Researcher: I'm looking at the face of the target that the nanobody covers. The target is superoxide dismutase from Spirochaetes bacterium GWF1_51_8, possibly one domain of it. The covered patch combines helix, strand and loop, and it is rich in acidic side chains. These are the starting sequences, numbered straight along each chain rather than by an antibody scheme.

Target: MKILAISKLLPGVELERLQPFFKSEAEHAWRNYECGIFRELYMIGDRRGAVIILECSDTEEAKAIMGELPLVKEKLIDFDYIPLTPFIPFTSLFGK

Starting nanobody: EVQLVESGGGLVQAGGSLRLSCVASGIILEYSGNAWYRQPPGNERDWVATIAYDIKYYADSVKGRFTVSRDNAKNTLYLQMNSLEPEDTATYYCWDYKNGIWGQGTLVTVSS

In silico complex, binder last:
């Protein structure tokens, strides 16, 4: 199953607070990408934030994995989670 | 031929311990993330624990009681289960994130 994680700054946090952790955040994200837990990673193009597509069964798993990211551990960002399912309308193309 | 094979399940009394193994063939566990899931009778599959490189993650219900580990030389994933409770009764499955492969499962029954 896939879960879409959308980042957000925690209230009152200035972007400059994140800078010391960018490298360690990128290293952690790279490891999860390399091992297949993070399938896709993007910056949001028209507003602040990033999105990550996780290979996860549910939100508890996603929260546990994302909770180890340096920026989350430092209480600078959090994530919103949207579980994704297959695009059901394609099933109408098969069968009768 | 790619497969994951769980073993080590069985009947155990509450408070007891059990160690599950998942042996991989046709893939290399070291290069992937791996997980344990469980399916209680008549219920959906629940996440238990994940290992990715040297990082370990646990569901709240098992934290402090279960330990996930991996022996890369043996291409084997482990789950050490201590202080077992009747609520831990389930079929336990191993999962490989990178290749999207499930094992066949091993049944654990915890009696009161």
């Amino acid at each position: 199953m896939k879960i879409l994680a959308i980042s957000k700054l925690l209230p009152g946090v200035e972007l400059e607070r994140l800078q010391p952790f960018f490298k360690s955040e990128a290293e952690h994200a790279w490891r999860n990408y390399e091992c297949g837990i993070f399938r896709e990673l993007y910056m949001i193009g028209d507003r602040r934030g990033a999105v990550i597509i996780l290979e996860c069964s549910d939100t508890e798993e996603a929260k546990a994995i994302m909770g180890e990211l340096p920026l989350v551990k430092e209480k600078l960002i959090d994530f919103d989670y949207i579980p994704l399912t297959p695009f059901i309308p394609f099933t109408s193309l098969f069968g009768k | 031929e790619v497969q994951l094979v769980e073993s080590g399940g069985g009947l155990v009394q509450a408070g007891g311990s059990l160690r599950l193994s998942c042996v991989a063939s046709g893939i290399i566990l070291e290069y992937s993330g791996n997980a344990w899931y469980r399916q209680p009778p008549g219920n959906e599959r629940d996440w238990v624990a994940t290992i990715a490189y040297d990082i370990k993650y646990y569901a709240d219900s098992v934290k402090g009681r279960f330990t996930v580990s991996r022996d890369n030389a043996k291409n084997t994933l482990y789950l050490q289960m201590n202080s077992l409770e009747p609520e831990d009764t389930a079929t336990y499955y191993c999962w490989d994130y990178k290749n999207g492969i499930w094992g066949q499962g091993t049944l654990v029954t915890v009696s009161s």

What holds the two together at the start?

Modeller: A caution first: the structures and the outcomes here are all computed, not measured, and real binding may differ. In the starting model, the binder's CDR2 covers the helices. Y57 lies against the target's A64, I65 and E68, D54 forms a salt bridge with R31, and Y53 contacts R31 and C35 and hydrogen-bonds to E34. In CDR1, G33 pairs backbone to backbone with C35. In CDR3, Y97 rests on I37 and E55 and hydrogen-bonds to E61, while K98 hydrogen-bonds to the backbone of E34. Framework residues Y37 and W47 cover S57, E60, E61 and A64.

Researcher: The first step is Y57M/K98E, one edit in CDR2 and one in CDR3. Does it sacrifice binding strength?

Modeller: Yes, predicted strength is sacrificed, by a large margin, and the baseline stays. Y57 covers A64, I65 and E68, and K98 bonds to E34's backbone. With both replaced, the model no longer places the nanobody with confidence. One likely factor is charge, since K98E sets an acid near the acidic E34. The pair doesn't show how much Y57M contributes.

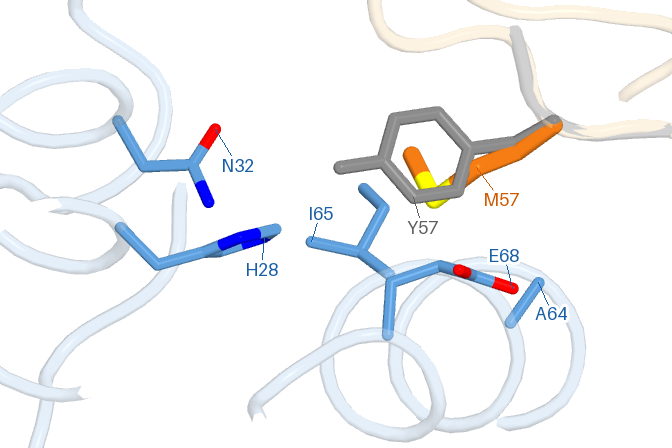
Y57M laid onto the earlier design's pose, with the old side chain gray, the new one orange and target residues H28, N32, A64, I65 and E68 blue. Throughout, dashed lines are the polar contacts of just the one model drawn; only those that persist from model to model count as bonds in the text.

Researcher: Next is D54Y/Y57F, both in CDR2. Does this variant retain less affinity for the target than the baseline?

Modeller: Yes, it is predicted to retain much less, so the baseline is unchanged. D54 has a salt bridge to the target's R31, and tyrosine has no charge to replace it, which probably hurts. Y57F keeps the ring and loses only the hydroxyl. The starting contacts with A64, I65 and E68 don't show why that would matter, and the binding pose is again uncertain.

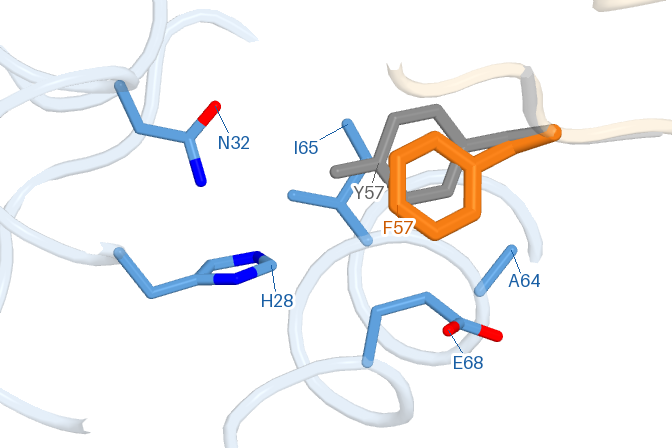
Y57F laid onto the earlier design's pose, near target residues H28, N32, A64, I65 and E68.

Researcher: Now S32I/D54Y, which pairs a CDR1 edit with the same change at D54. Does it improve binding, or is it a liability?

Modeller: It's a liability in the predictions, and a large one; the baseline stands. S32 has only a marginal contact with the target's C35, whereas D54 holds R31. Losing the negative charge opposite R31 is the likelier cause, though S32I is not tested separately. The model finds no dependable placement for either new side chain.

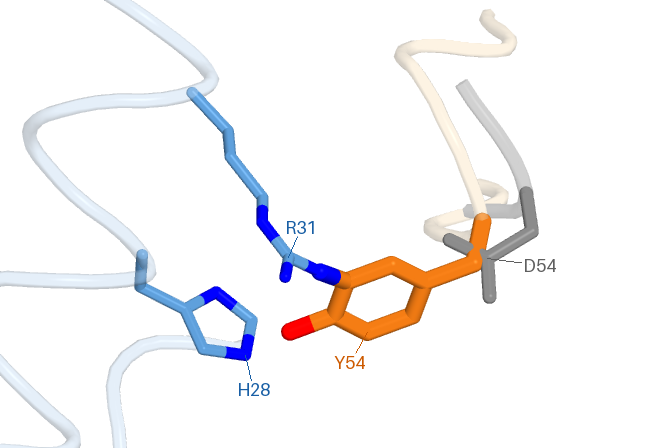
D54Y beside target residues H28 and R31.

Researcher: S32W/G33F puts two aromatic residues side by side in CDR1. Is it deleterious to binding of the target?

Modeller: Yes, strongly deleterious by prediction, and the baseline is kept. G33 has no side chain, and its backbone pairs with that of the target's C35. Two bulky rings may not fit in so close a contact. The modelled complex loses its definite arrangement, so the new contacts can't be read.

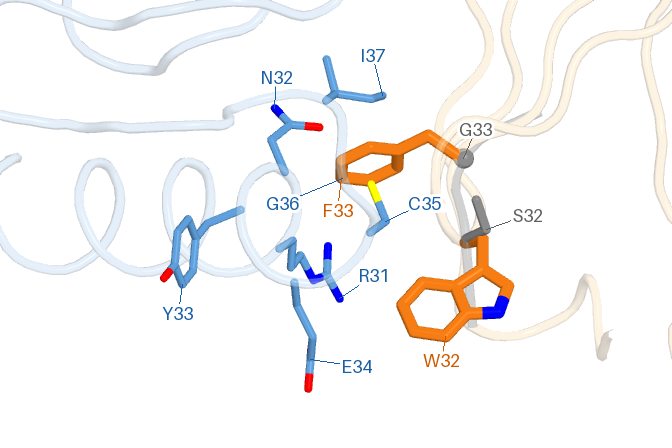
G33F and S32W laid onto the earlier design's pose, with target residues R31, N32, Y33, E34, C35, G36 and I37.

Researcher: Y57H/Y97N changes a tyrosine in CDR2 and another in CDR3. Does it sacrifice binding strength?

Modeller: Yes, a great deal of strength is sacrificed in the prediction, and neither edit is carried forward. Y57 covers A64, I65 and E68; Y97 covers I37 and E55 and also hydrogen-bonds to E61. Both replacements are smaller, so they probably cover less of the target. The pose is lost, and the two effects can't be separated.

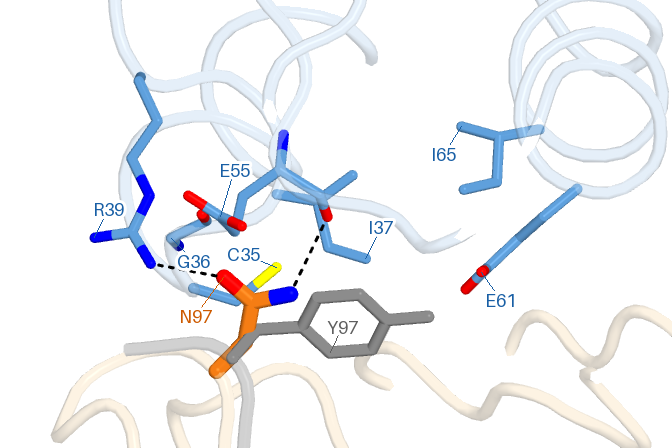
Y97N near target residues C35, G36, I37, R39, E55, E61 and I65.

Researcher: S32N/G33R returns to CDR1, this time with polar side chains. Does the variant retain less affinity than the baseline?

Modeller: Yes, far less is expected, and the baseline holds. Here the pose survives. R33 reaches I37 and hydrogen-bonds to the backbone of E55, but G33's backbone pairing with C35 is gone. Nearby, Y37 loses its hydrogen bond to E61, and Y53 loses both R31 and E34. T50, A52 and I55 pick up contacts with E61, C35 and R31. The bulk of arginine in glycine's place may be what displaces the neighbours.

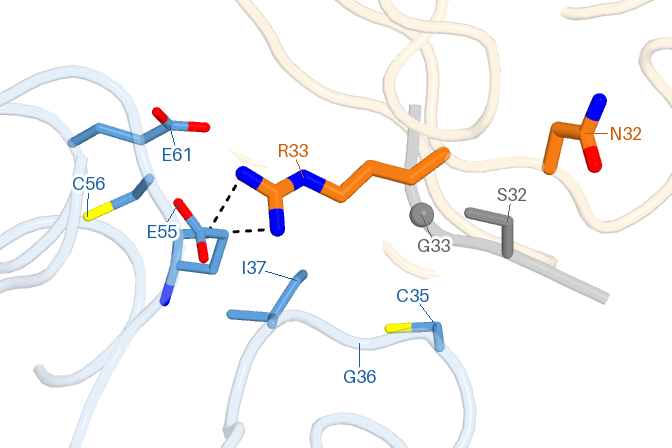
G33R and S32N beside target residues C35, G36, I37, E55, C56 and E61.

Researcher: Y31F/A52S is a milder pair, one edit in CDR1 and one in CDR2. Does it improve binding, or is it a liability?

Modeller: It's a liability, predicted to bind less well, so the baseline doesn't change. F31 keeps the same slight contact with E34 and C35 that Y31 had. S52 even gains a hydrogen bond to the target's N32, where A52 only grazed N32, C35 and I37. These contacts don't explain the loss.

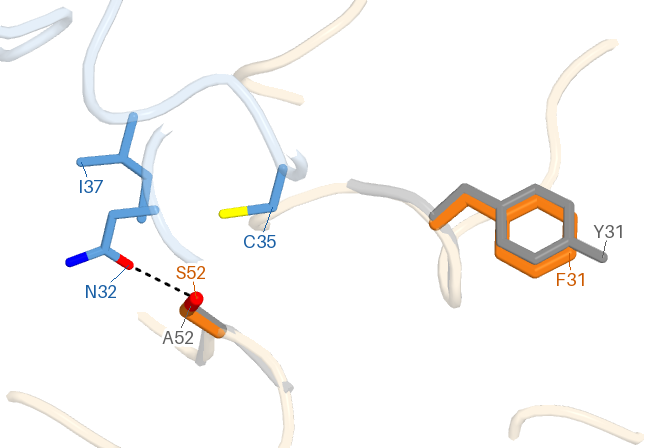
A52S and Y31F near target residues N32, C35 and I37.

Researcher: Y57W/K98R keeps an aromatic residue in CDR2 and a positive charge in CDR3. Is it deleterious to binding of the target?

Modeller: Yes, it is computed to be highly deleterious, and the baseline remains. The original residues cover A64, I65 and E68 and bond to E34's backbone. Both swaps preserve the general chemistry, yet the model loses track of how the partners dock. Tryptophan's larger size may be a problem at 57, but the contacts don't settle it.

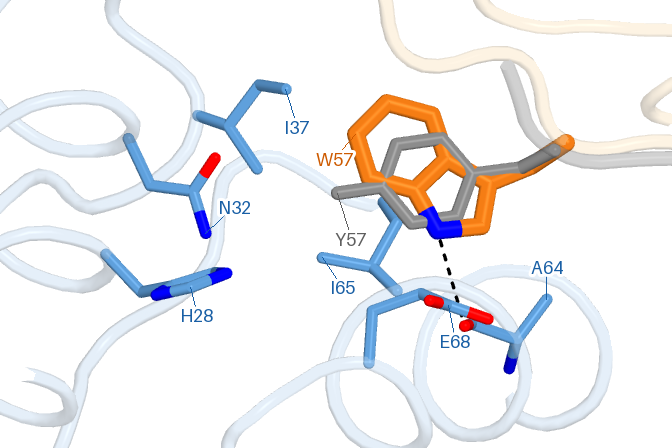
Y57W beside target residues H28, N32, I37, A64, I65 and E68.

Researcher: A52L/D54W places two larger hydrophobic side chains in CDR2. Does it sacrifice binding strength?

Modeller: Yes, modelled strength drops sharply, and the baseline is retained. A52 sits lightly against N32, C35 and I37, and D54 pairs with R31. As with D54Y, the edit removes the charge that answers R31, which is a plausible cause. Added bulk at 52 could also contribute, and no trustworthy pose remains to tell them apart.

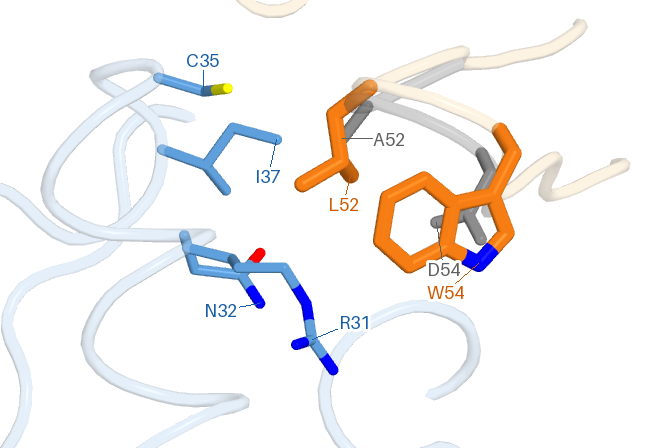
A52L and D54W near target residues R31, N32, C35 and I37.

Researcher: Y31K/Y97R brings a positive charge into CDR1 and another into CDR3. Does the variant retain less affinity than the baseline?

Modeller: No, it is predicted to hold more, and both edits join the baseline. R97 keeps I37 and E55, adds G36 and a hydrogen bond to E55's backbone, and forms a salt bridge with E61. That opposite charge probably helps. K31 still makes only slight contact with E34 and C35, so its share is unknown. Y37 also gains contacts with S57, D58 and E61.

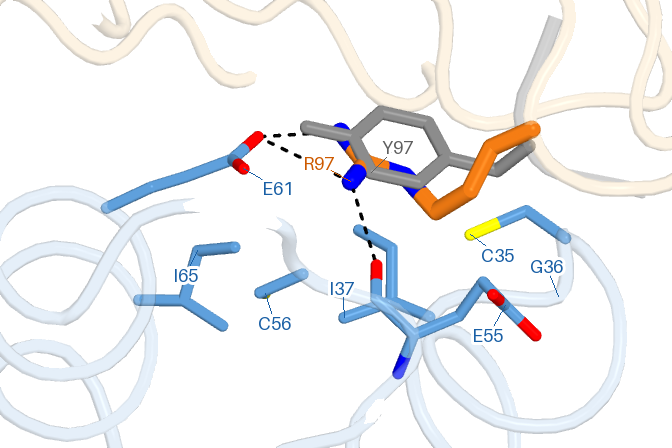
Y97R beside target residues C35, G36, I37, E55, C56, E61 and I65.

Researcher: From that new baseline, G33L/Y53W edits CDR1 and CDR2. Does it improve binding, or is it a liability?

Modeller: It's a severe liability by prediction, and the baseline stays at Y31K/Y97R. G33 pairs with C35 through its backbone, while Y53 touches R31 and C35 and hydrogen-bonds to E34. Both replacements are larger, and the added bulk may not be tolerated. The docking becomes uncertain, which leaves the two edits' effects entangled.

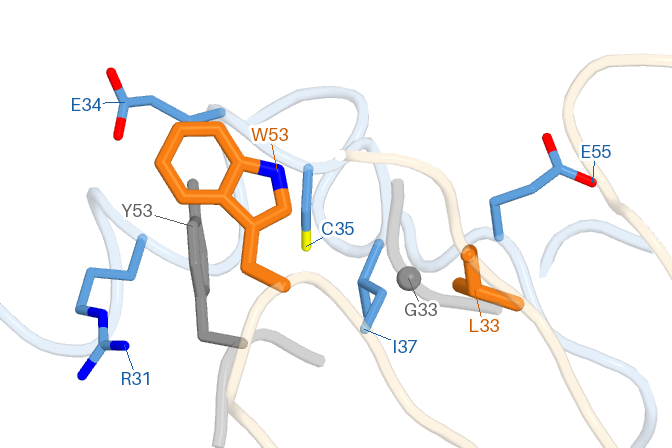
Y53W and G33L near target residues R31, E34, C35, I37 and E55.

Researcher: W95E/G100K makes two changes in CDR3, adding one negative and one positive charge. Is it deleterious to binding of the target?

Modeller: No; it is advantageous in the predictions, and both edits are carried forward. The contacts don't make the reason obvious. W95 lies against E55 and C56, and E95 has no lasting contact in its place. K100 comes near the target's K2 and R39, which share its charge. Elsewhere, W47 gains S57, A52 gains C35 and I55 gains H28, while Y37 gives up contacts with S57, D58 and E61.

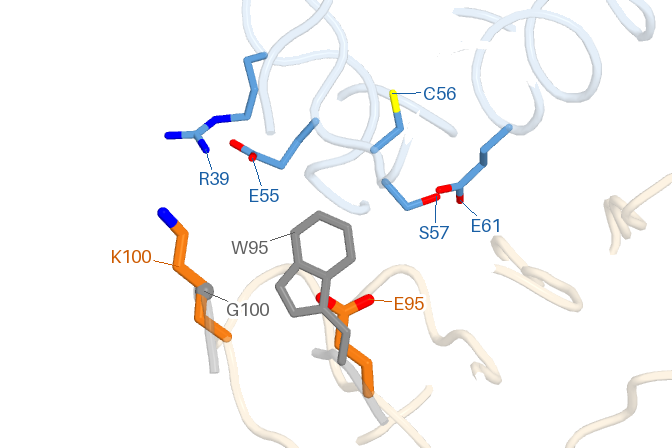
W95E and G100K beside target residues R39, E55, C56, S57 and E61.

Researcher: G33E/R97Y puts an acid in CDR1 and restores the starting tyrosine in CDR3. Does it sacrifice binding strength?

Modeller: Yes, a large share of the predicted strength is sacrificed, and the baseline keeps G33 and R97. R97 rests on E55 and forms a salt bridge with E61, which an uncharged tyrosine can't do. That loss probably matters. But the starting design held its pose with Y97, so G33E is also under suspicion now that the pose is unclear.

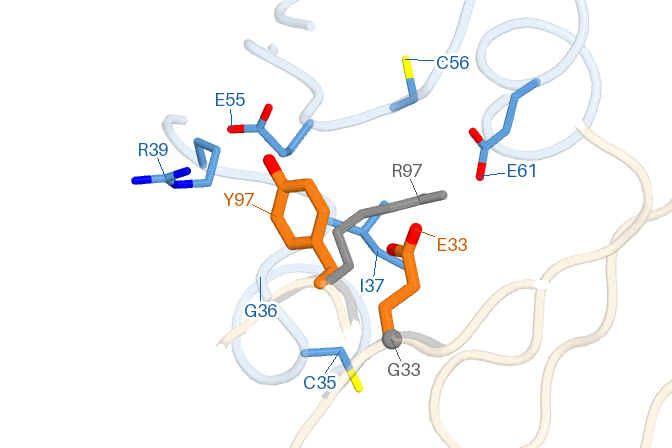
R97Y and G33E laid onto the earlier design's pose, with target residues C35, G36, I37, R39, E55, C56 and E61.

Researcher: Y57V/R97S shortens one side chain in CDR2 and one in CDR3. Does the variant retain less affinity than the baseline?

Modeller: Yes, much less is expected, so neither edit is kept. In this baseline, Y57 covers A64, I65 and E68 and also hydrogen-bonds to N32. Valine is smaller and can't form that bond with its side chain, while serine has no charge to offer E61. Both losses probably count, but the model gives no firm pose from which to weigh them.

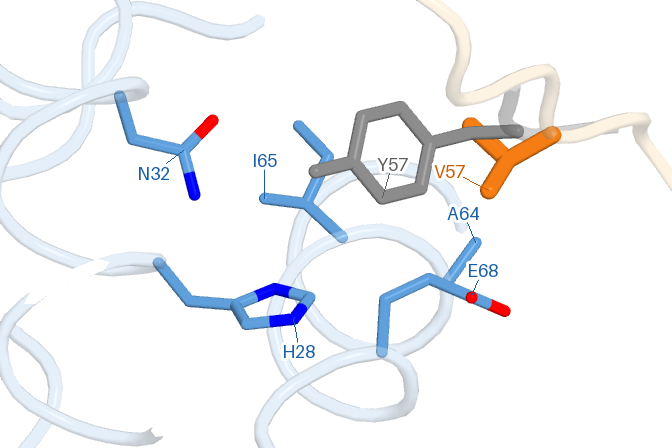
Y57V near target residues H28, N32, A64, I65 and E68.

Researcher: I55T/A59V alters two positions in CDR2. Does it improve binding, or is it a liability?

Modeller: It's a liability, with weaker binding predicted, and the baseline is unchanged. I55 touches H28, whereas T55 turns up against E68. V59 makes firmer contact with E60 than A59 does. R97 and K98 gain contacts too, while A52 loses C35 and Y57 loses its hydrogen bond to N32. The contact changes are mixed and don't account for the decline.

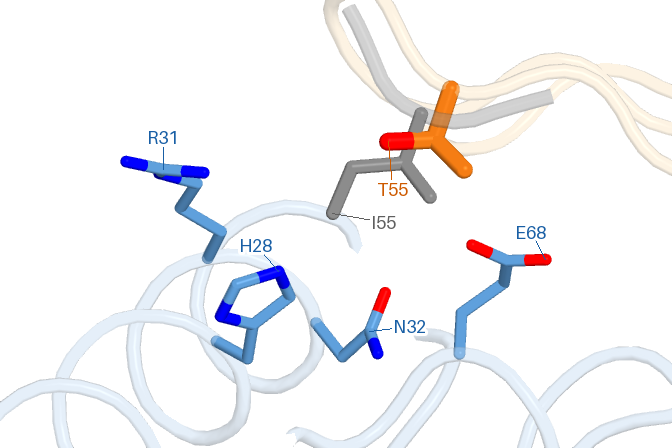
I55T beside target residues H28, R31, N32 and E68.

Researcher: S32L/A59Y adds a hydrophobic side chain in CDR1 and an aromatic one in CDR2. Is it deleterious to binding of the target?

Modeller: Yes, very deleterious according to the model, and the baseline persists. L32 touches C35 as slightly as S32 does. Y59 lies against E60, but neighbouring D60 loses its backbone hydrogen bond to that same residue, and A52 loses C35. The bulk of Y59 may disturb this edge, though S32L can't be excluded.

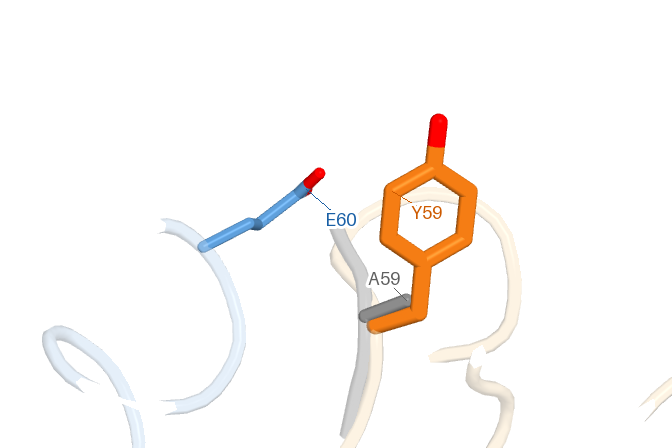
A59Y next to target residue E60.

Researcher: Y57D/K98V adds an acid in CDR2 and removes a positive charge from CDR3. Does it sacrifice binding strength?

Modeller: Yes, the predicted sacrifice is large, and the baseline keeps Y57 and K98. Y57 covers A64, I65 and E68, and K98 bonds to E34's backbone. Both edits make the binder more negative where it meets an acidic surface, so repulsion is a reasonable inference. The complex has no well-defined pose in the model.

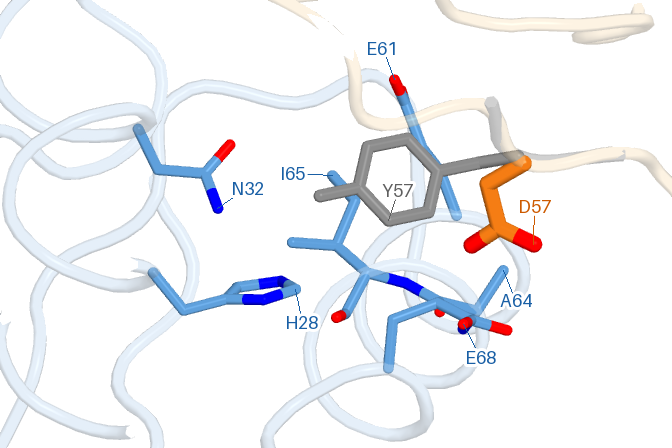
Y57D laid onto the earlier design's pose, with target residues H28, N32, E61, A64, I65 and E68.

Researcher: I55S/R97K makes CDR2 more polar and exchanges one positive residue for another in CDR3. Does the variant retain less affinity than the baseline?

Modeller: No, it is predicted to hold more, and both edits enter the baseline. K97 keeps the salt bridge with E61 and contact with E55, then adds I37, a hydrogen bond to E55's backbone and a backbone hydrogen bond to R39. Keeping a positive charge there probably helps. S55 gives up H28, and its own effect isn't isolated. Y37 regains S57 and D58, while W47, A52 and Y57 each lose a contact.

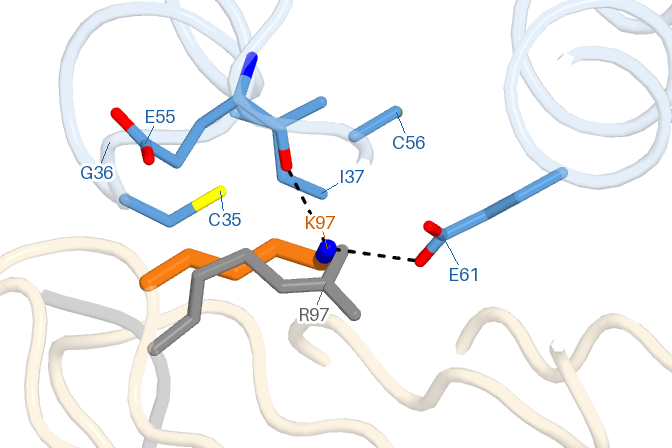
R97K near target residues C35, G36, I37, E55, C56 and E61.

Researcher: K31L/E95W removes a charge from CDR1 and another from CDR3, where it restores the starting tryptophan. Does it improve binding, or is it a liability?

Modeller: It's a liability, with a plain loss predicted, so K31 and E95 stay in the baseline. L31 has the same slight contact with E34 and C35 as K31, but no positive charge near that acid, which may cost something. W95 settles against E55, where E95 sits close to the like-charged E55 and E61. Y37 loses D58. The pair doesn't show which edit matters more.

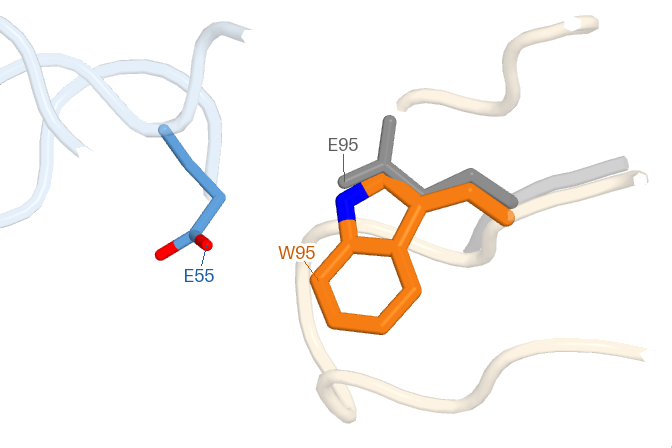
E95W beside target residue E55.

Researcher: Which design is the overall best, and how does it compare with the start?

Modeller: It is the baseline carrying Y31K/I55S/W95E/Y97K/G100K, predicted to bind far better than the starting nanobody.

Best design: EVQLVESGGGLVQAGGSLRLSCVASGIILEKSGNAWYRQPPGNERDWVATIAYDSKYYADSVKGRFTVSRDNAKNTLYLQMNSLEPEDTATYYCEDKKNKIWGQGTLVTVSS

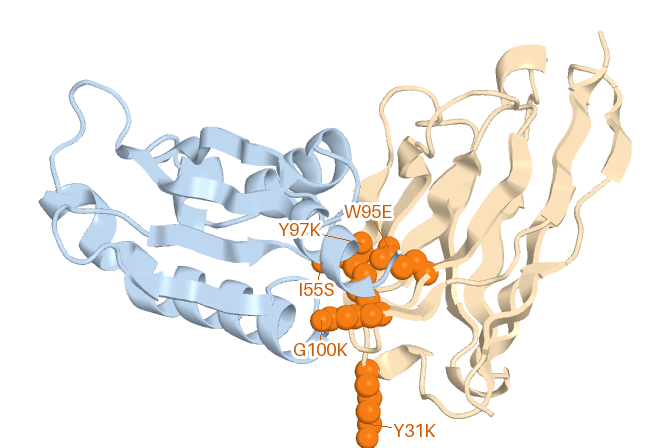
The whole final complex, with the target pale blue, the binder pale orange and the side chains that differ from the start as orange spheres.

Researcher: So what does this target want from a binder?

Modeller: The predictions favor a positive side chain at position 97, facing E61 and E55. Arginine and then lysine appear there in improved designs, while asparagine, serine and a return to tyrosine all appear in much weaker ones. They also favor keeping Y57 against A64, I65 and E68: six different replacements, including phenylalanine and tryptophan, all come with large losses. D54 should stay acidic to answer R31, and G33 should stay glycine, since phenylalanine, arginine, leucine and glutamate all fare badly there. Y53, with its contacts to R31, C35 and E34, also looks worth keeping, on the evidence of one paired edit.

Every edit is tested in a pair, so these lessons are patterns rather than proofs. K98 shows the limit: its three replacements all coincide with changes at Y57, so its own importance remains open. Lysine at 31 and 100, serine at 55 and glutamate at 95 accompany gains, but their separate effects are unknown, and E95 doesn't fit a simple rule of positive against negative. Y37 and W47 cover much of the S57 to A64 stretch and are never varied, so leaving them alone is the cautious choice. What the predictions advise against is bulk at G33, loss of charge at D54 or 97, and any substitution of Y57. Changes at S32, A52 and A59 also come only with losses, so those positions are best left as they are.